The starting design is a 90-residue helical minibinder set against the HI0074 family nucleotidyltransferase substrate-binding subunit from an uncultured Acidaminococcus species.

Target sequence: MKDLDNNRLEPLKTAFHQSLTCMQAALSMPLDEDGIVCDALFHRFRLTFDLSEKLLKAILDYEGIEAASPRSAIREAWKLHLITDAEKWLDMQQKRNLTAHTYNESTAREIYRLVKEEYYSLLEELDQRME

Starting binder: HRRSRRRRRRRKRIRKPIERIMKENKKFRDAVDKFQSGSSDNSADAADAFPELTKILMEEALKEGPESAKDADYFKLAAEDLVMDALLRR

Computed backbone of the complex, before any changes:
Amino acid sequence: MKDLDNNRLEPLKTAFHQSLTCMQAALSMPLDEDGIVCDALFHRFRLTFDLSEKLLKAILDYEGIEAASPRSAIREAWKLHLITDAEKWLDMQQKRNLTAHTYNESTAREIYRLVKEEYYSLLEELDQRME
Amino acid sequence: HRRSRRRRRRRKRIRKPIERIMKENKKFRDAVDKFQSGSSDNSADAADAFPELTKILMEEALKEGPESAKDADYFKLAAEDLVMDALLRR
């Protein structure tokens, strides 16, 4: 999207990129037995995902596209080629919500693996398209 | 469950001093006001302010005497998270 620069989009792109960079830094750290690193990663994952939703919504608004629900926003973003895997984006939203609640270690381990192996790359693809 | 309670107590011990400083410490509050008063665009200016505000928060938290050098590393992670919430989440 060549003409996505405006007063609303540029700050969201910058915040999203900064949050994603912090998320990547947490992913590069070894997990500690107290769960501090994992909790930091999940906090950064939640923020990064929430900023991605705001960014996508702002882009859709800029294009004059209304999306009344998270599912429709993801679908419209996919149609614009901003994201590539709408089903994984919906799954990512569900997992983001799980990290906002108390969770046991097996759930944390599974979500950590998904963030590392699948969700980070989805968010990185969006970030690269904003360049 | 004992590991879960130990982790929860350690998280509280790390986060509570930082949260209090963000709320009550004059140096940190003045720094936030300085960055916010000069901008009409919150997200971009907040991202530029992130490293400086995190540094100030870390310096003030360390004055309160973390229990170990390991806690200092954990204070940095928590400070970054809380500053990101304050500046980037709106």
């Amino acid at each position: 999207m060549k003409d996505l620069d405006n007063n609303r989009l540029e700050p969201l792109k910058t915040a999203f990129h900064q949050s994603l960079t912090c998320m990547q830094a947490a992913l590069s750290m070894p997990l500690d037995e107290d769960g501090i690193v994992c909790d930091a990663l999940f906090h950064r994952f939640r923020l990064t995902f929430d900023l991605s939703e705001k960014l996508l919504k702002a882009i859709l608004d800029y294009e004059g596209i209304e999306a009344a629900s998270p599912r429709s926003a993801i679908r419209e973003a996919w149609k614009l080629h901003l994201i590539t895997d709408a089903e994984k984006w919906l799954d990512m939203q569900q997992k983001r919500n799980l990290t906002a609640h108390t969770y046991n270690e097996s759930t944390a381990r599974e979500i950590y693996r998904l963030v590392k192996e699948e969700y980070y790359s989805l968010l990185e693809e969006l970030d690269q398209r904003m360049e | 469950h004992r590991r879960s309670r130990r982790r929860r107590r350690r998280r509280k011990r790390i986060r509570k001093p930082i949260e209090r400083i963000m709320k009550e410490n004059k140096k940190f509050r003045d720094a936030v006001d300085k960055f916010q008063s000069g901008s009409s665009d919150n997200s971009a200016d907040a991202a530029d302010a992130f490293p400086e505000l995190t540094k100030i928060l870390m310096e003030e938290a360390l004055k309160e005497g973390p229990e170990s050098a390991k806690d200092a590393d954990y204070f940095k992670l928590a400070a970054e998270d809380l500053v990101m919430d304050a500046l980037l989440r709106r």

The structures are computed, and every statement about binding is a prediction drawn from a modeled interface, not a measurement.

The binder's fourth helix supplies most of the contacts. Its Tyr74, Leu77, Met84 and Leu88 lie along the target, while its Glu80 and Asp81 form salt bridges with target Arg44. Binder Phe50, on the third helix, rests on target Gln18 and Cys22, and arginines on the first helix reach target Asp34, Asp39 and Glu105. Each round mutates the running best, which changes only when a variant beats it.

Following Asp41 to Ser, Asp85 to Asn and Arg89 to Asp in round 1, predicted binding is reduced. Binder Asp85 had hydrogen-bonded to target His43, and binder Arg89 had paired with target Asp50. The variant has no reliable pose, but an acid facing Asp50 plausibly replaces attraction with repulsion.

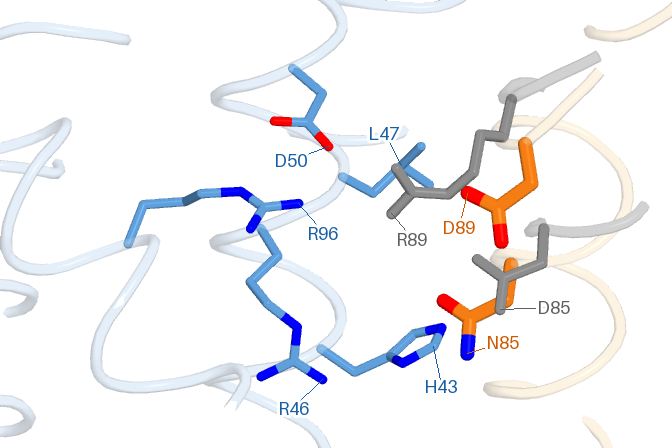
Arg89 to Asp and Asp85 to Asn, overlaid on the earlier pose near target His43, Leu47 and Asp50, with old side chains gray, new ones orange and target residues blue. Throughout, dashed lines are the polar contacts of just the one model drawn; the discussion ignores those that don't recur across predictions.

Here's the takeaway for round 2, Tyr74 to Glu, Leu77 to Ala and Arg89 to Trp: predicted binding deteriorates sharply. The tyrosine had touched target Asp32 and Ile36, and the leucine target Met29, Val37 and Ala40. No dependable pose emerges, perhaps because this largely nonpolar patch loses its cover while the salt bridge to target Asp50 also goes.

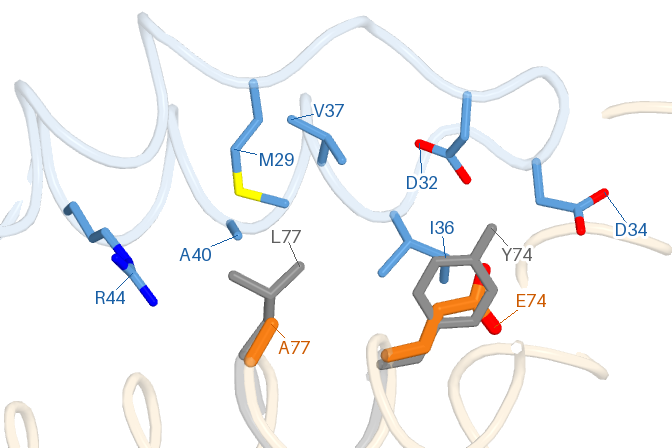
Leu77 to Ala and Tyr74 to Glu, overlaid on the earlier pose near target Met29, Asp32, Ile36 and Val37.

In round 3, Glu80 to Asp, Asp81 to Tyr and Asp85 to Tyr produce far looser predicted binding than the running best. These acids had engaged target Arg44 and His43. The placement is now uncertain; a shorter acid may not reach, and two rings may crowd the site.

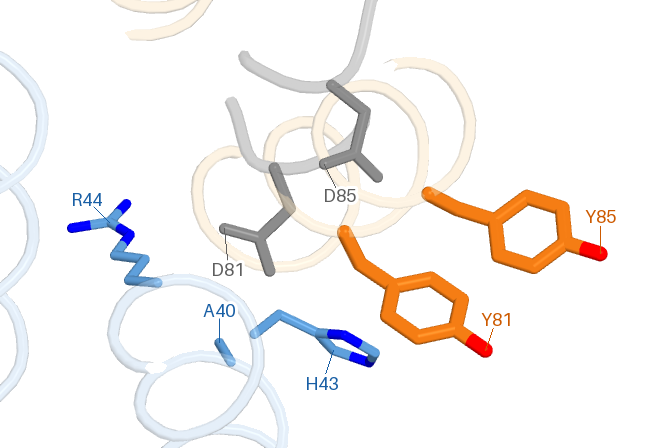
Asp81 to Tyr and Asp85 to Tyr beside target Ala40, His43 and Arg44.

Introducing Arg11 to Lys and Ser39 to Glu in round 4 is predicted to raise binding. The lysine keeps the salt bridge to target Asp39, adds a hydrogen bond to the backbone of target Asp34 and leans on target Ile36. Binder position 39 makes no steady contact either way, so the lysine is the likelier contributor. Both mutations are carried forward.

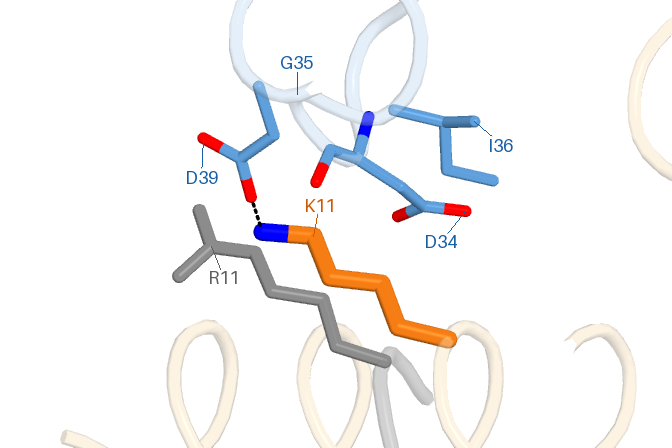
Arg11 to Lys beside target Asp34, Ile36 and Asp39.

Provided Ser43 to Arg and Tyr74 to Asp are present, as in round 5, the binder's modeled hold loosens greatly. The serine had no steady partner in the running best, while the tyrosine covered target Asp32 and Ile36. With no trustworthy pose, we can only suspect that an acid beside Asp32 is unwelcome, as in round 2.

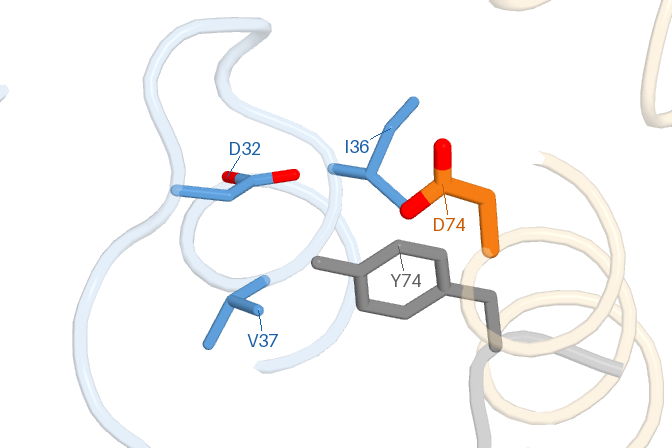
Tyr74 to Asp beside target Asp32, Ile36 and Val37.

Following Asp45 to Glu, Asp48 to Gln and Ala78 to Val in round 6, computed binding is reduced. None touches the target steadily before or after, and binder Asp81 even gains a hydrogen bond to target His43. The contacts do not explain the loss.

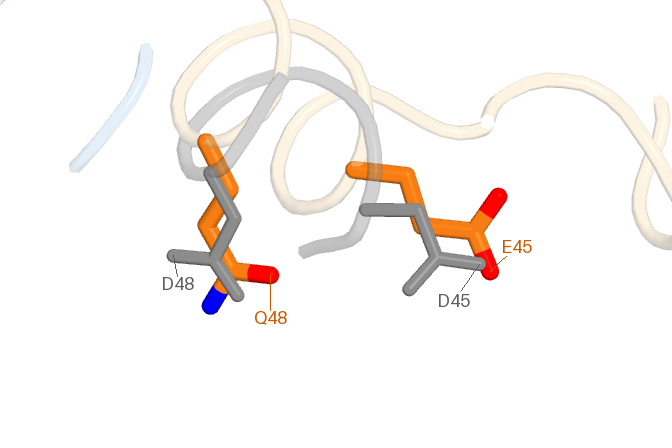
Asp45 to Glu and Asp48 to Gln, with no target residue close enough to draw.

The takeaway for round 7, Ser40 to Asn and Glu80 to Gln, is that predicted binding deteriorates. Binder position 40 stays clear of the target. The glutamine still touches and hydrogen-bonds to target Arg44, but a neutral amide cannot form the salt bridge, which suggests that the charge matters.

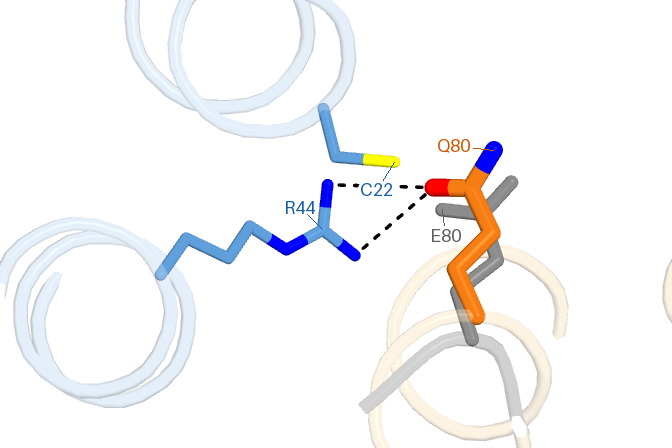
Glu80 to Gln beside target Cys22 and Arg44.

In round 8, Ser40 to Asn, Phe75 to Tyr and Ala78 to Val give looser predicted binding than the running best. None has a steady target contact in either form. Binder Leu88 slips off target Ala15, so the effect may be indirect.

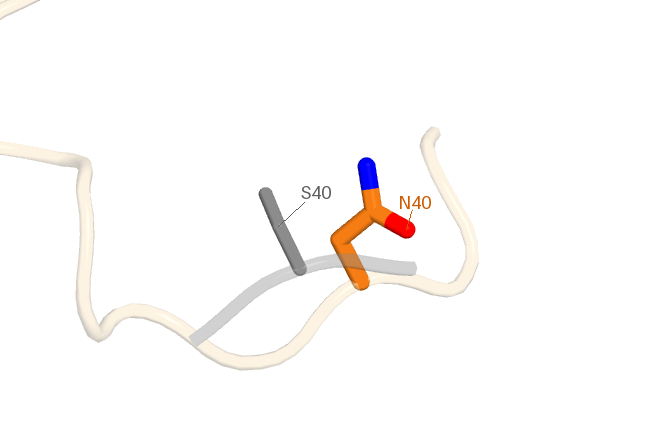
Ser40 to Asn, with no target residue within drawing range.

Introducing Ser40 to Asn, Ala46 to Met and Asp81 to Asn in round 9 is expected to raise binding. The alanine only grazed target Gln18, whereas the longer methionine lies against both Thr14 and Gln18 of the target. Binder Asn81 trades a salt bridge for hydrogen bonds to target Arg44 and the backbone of target Ala40, and binder Ser43 and Met84 gain contacts too. Better surface coverage may outweigh the lost charge pair. All three mutations are kept.

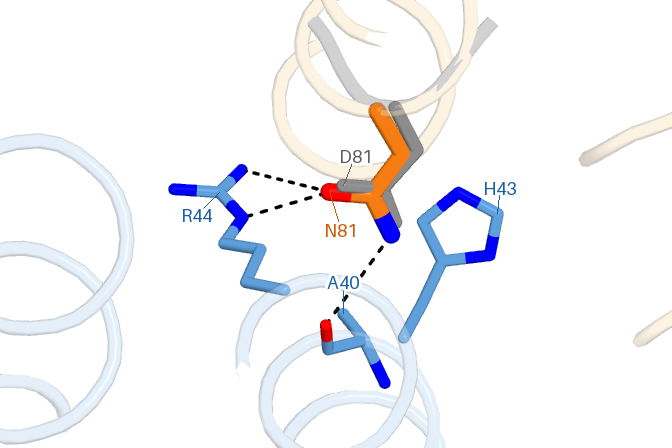
Asp81 to Asn beside target Ala40, His43 and Arg44.

With Ser43 to Arg and Glu80 to Gln present in round 10, the predicted hold loosens. The arginine merely brushes target Thr14, on which the serine had rested. The glutamine again reduces the salt bridge with target Arg44 to a hydrogen bond, echoing round 7.

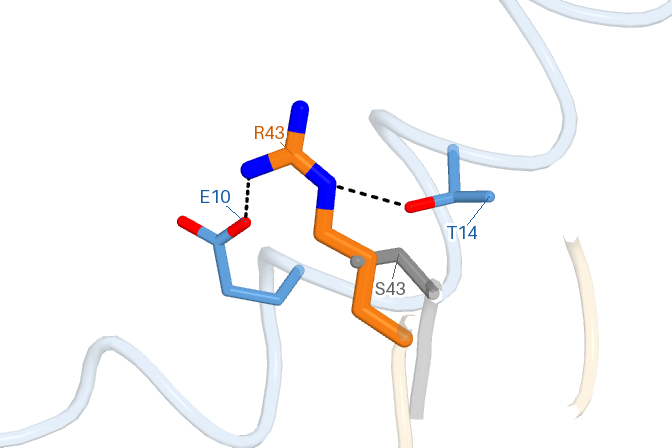
Ser43 to Arg near target Glu10 and Thr14, with the old binder overlaid on the new pose.

Following Arg3 to Phe, Arg7 to Asn and Ala47 to Leu in round 11, modeled binding is reduced. The phenylalanine settles on target Glu105, the leucine on target Gln18, and the asparagine bonds to the backbone of target Asp34. However, binder Arg7's salt bridge to target Glu105 disappears. Removing two positive charges near an acidic surface may cost more than the new contacts return.

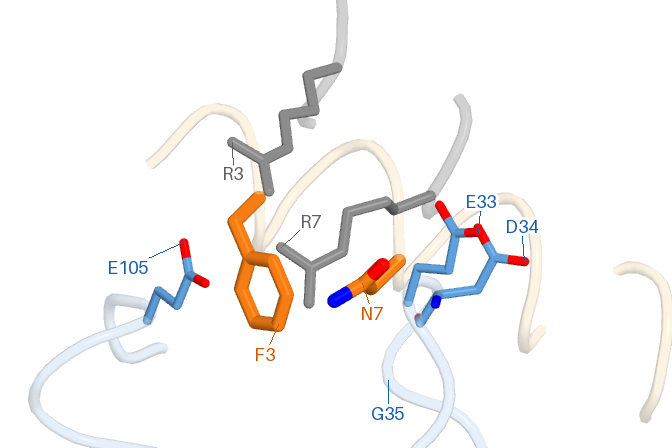
Arg7 to Asn and Arg3 to Phe near target Glu33, Asp34 and Glu105.

Here's the takeaway for round 12, Ser43 to Arg, Pro51 to Glu and Phe75 to Tyr: predicted binding improves greatly. This time the arginine lies along target His17 and forms salt bridges with target Asp127 and Glu131. The other two residues make no steady target contact, though replacing a helical proline could help position the arginine. Since that arginine also appeared in two losing variants, its value seems to depend on its company. All three mutations join the running best.

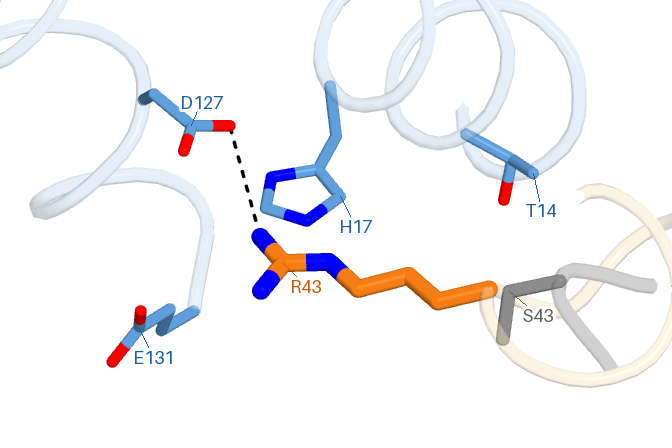
Ser43 to Arg beside target Thr14, His17, Asp127 and Glu131.

In round 13, Phe50 to Thr, Glu67 to Ile and Ala78 to Val produce much looser predicted binding than the running best. Only the phenylalanine had steady contacts, with target Gln18 and Cys22. The variant cannot be placed reliably. Threonine may be too small to span them, although Val78 has now featured in three losses.

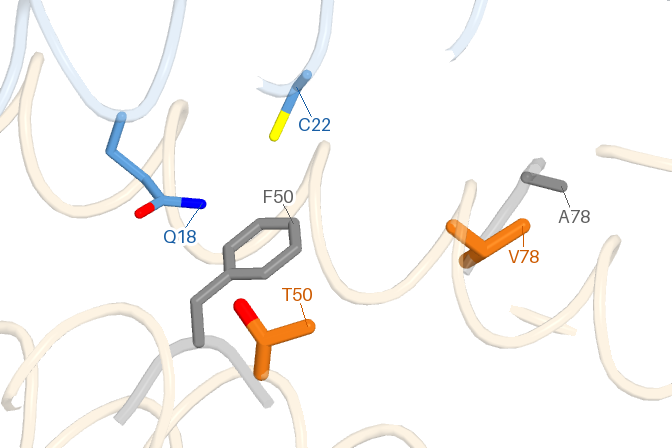
Phe50 to Thr and Ala78 to Val, overlaid on the earlier pose near target Gln18 and Cys22.

Introducing Arg43 to Asn, Asn81 to Asp and Asp85 to Ala in round 14 is predicted to lower binding steeply. The original residues had supplied salt bridges to target Asp127 and Glu131 and hydrogen bonds to target Ala40, Arg44 and His43. No convincing pose remains, and the blame cannot be divided.

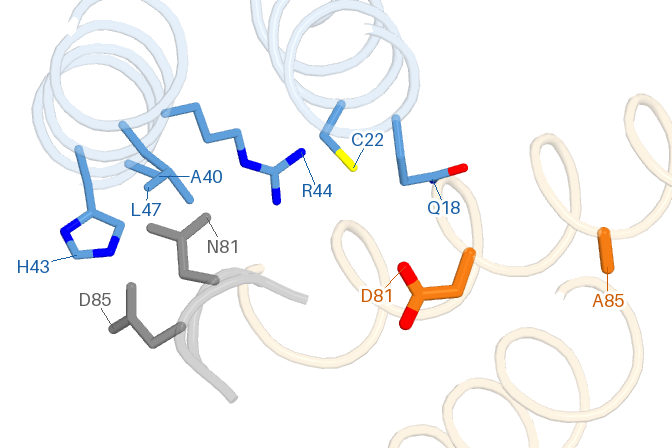
Asn81 to Asp and Asp85 to Ala, overlaid on the earlier pose near target Ala40, His43 and Arg44.

Provided Arg43 to Thr, Met46 to His and Tyr74 to Val are present, as in round 15, the expected hold loosens greatly. The pose is unresolved. Threonine cannot pair with the target's acids, and the other replacements probably fit less well over target Thr14, Gln18 and Ile36.

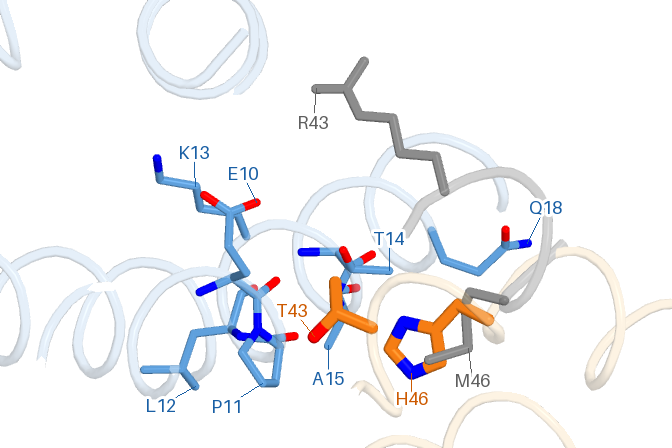
Arg43 to Thr and Met46 to His, overlaid on the earlier pose near target Glu10, Thr14 and Gln18.

Following Asp41 to Asn, Met46 to Ile and Phe50 to Trp in round 16, predicted binding is greatly reduced. The isoleucine keeps target Thr14 and the tryptophan keeps target Cys22, but both lose target Gln18. The asparagine gives up target Pro11 and a backbone hydrogen bond to target Thr14, and binder Arg43 loses target Glu131. Shape appears to matter here as well as hydrophobicity.

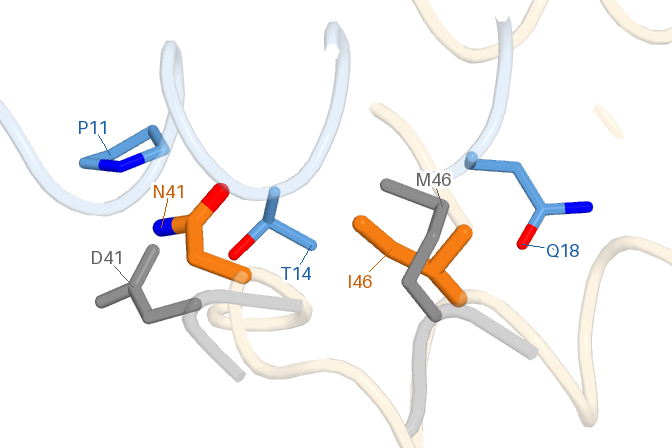
Asp41 to Asn and Met46 to Ile near target Pro11, Thr14 and Gln18.

The takeaway for round 17, Arg7 to Lys, Arg10 to Leu and Arg43 to Thr, is that computed binding deteriorates sharply. The arginines had paired with target Glu105, Asp34, Asp127 and Glu131. The model finds no firm pose, plausibly because two of the three charges are gone.

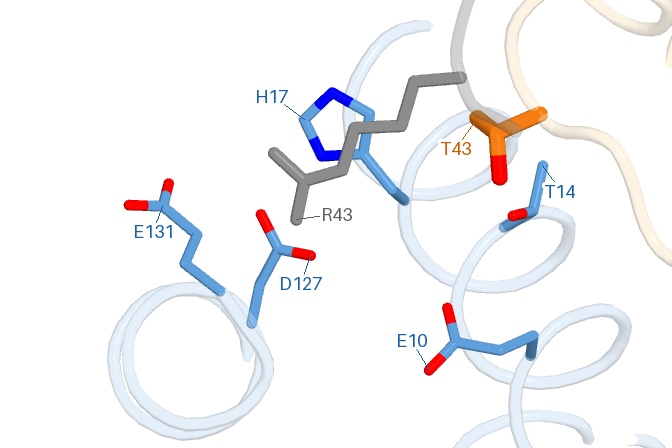
Arg43 to Thr, overlaid on the earlier pose near target His17, Asp127 and Glu131.

In round 18, Asn40 to Phe, Glu80 to Leu and Asn81 to His yield far looser predicted binding than the running best. Binder Asn40 had hardly reached target Thr14, but the other two both held target Arg44. The pose is again doubtful; leucine offers that arginine neither charge nor a side-chain hydrogen bond.

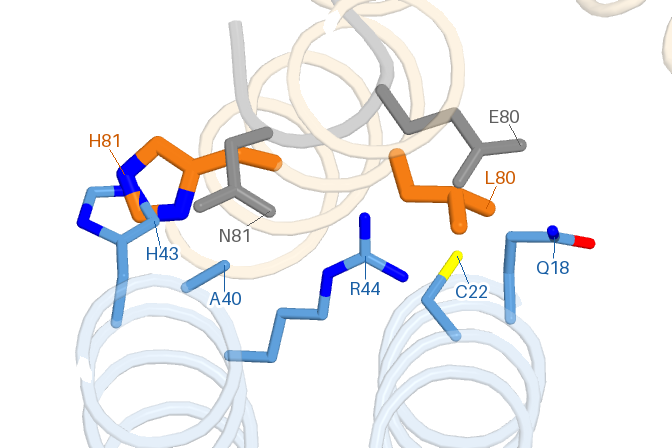
Glu80 to Leu and Asn81 to His, overlaid on the earlier pose near target Ala40, His43 and Arg44.

Introducing Gln36 to His and Asp41 to Ile in round 19 is predicted to raise binding. Binder position 36 has no steady contact, and the isoleucine only skims target Thr14, giving up the aspartate's contacts with that residue and target Pro11. Elsewhere, binder Met46, Met84 and Arg90 gain target Ala15, Gln18 and Leu47 respectively, while other contacts lapse. The interface may have resettled, but the contacts offer no clear explanation. Both mutations are kept.

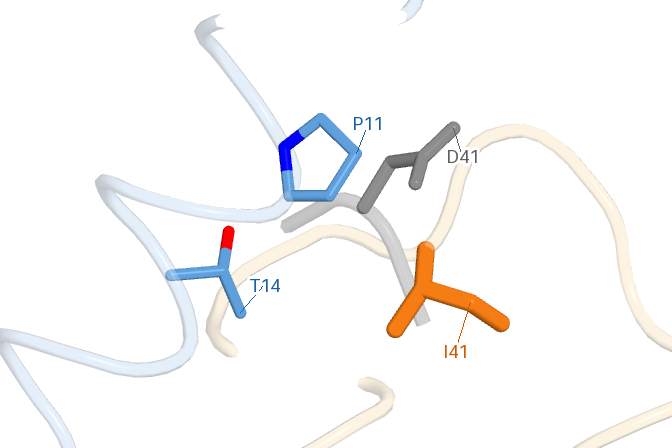
Asp41 to Ile near target Pro11 and Thr14.

This variant is the overall best, combining the mutations of rounds 4, 9, 12 and 19. Its modeled interface is confident, and its predicted binding is far better than the starting design's.

Final binder: HRRSRRRRRRKKRIRKPIERIMKENKKFRDAVDKFHSGENINRADMADAFEELTKILMEEALKEGPESAKDADYYKLAAENLVMDALLRR

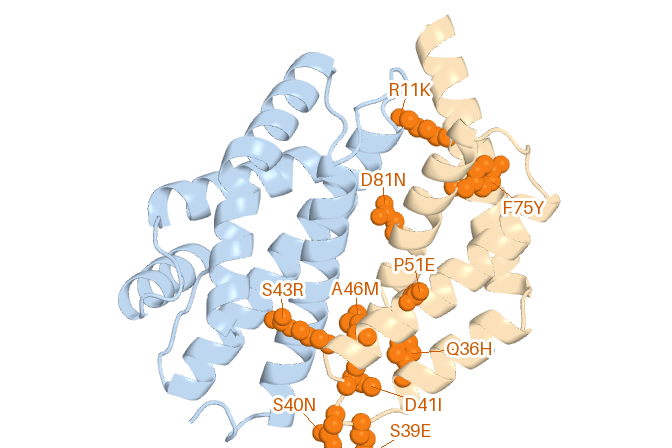
The final complex, with the target pale blue, the binder pale orange and side chains that differ from the start as orange spheres.

What does this target want? Because the mutations came in groups, the lessons for single positions are inferences. The predictions favor a nonpolar center: binder Met46 and Phe50 over target Gln18 and its neighbors, Tyr74 and Leu77 over the patch around target Val37, and Met84 and Leu88 against target Leu47. Beside it, they favor an acid with glutamate's reach at binder position 80 and an amide at 81 for target Arg44, with binder Asp85 bonding to target His43.

At the edges, they favor positive side chains: binder Arg7, Arg10 and Lys11 around target Asp34 and Asp39, binder Arg43 reaching target Asp127 and Glu131, and the binder's terminal arginines near target Asp50. They disfavor removing these charges, neutralizing binder position 80, placing an acid at 74, shrinking or reshaping the central side chains, and putting valine at 78.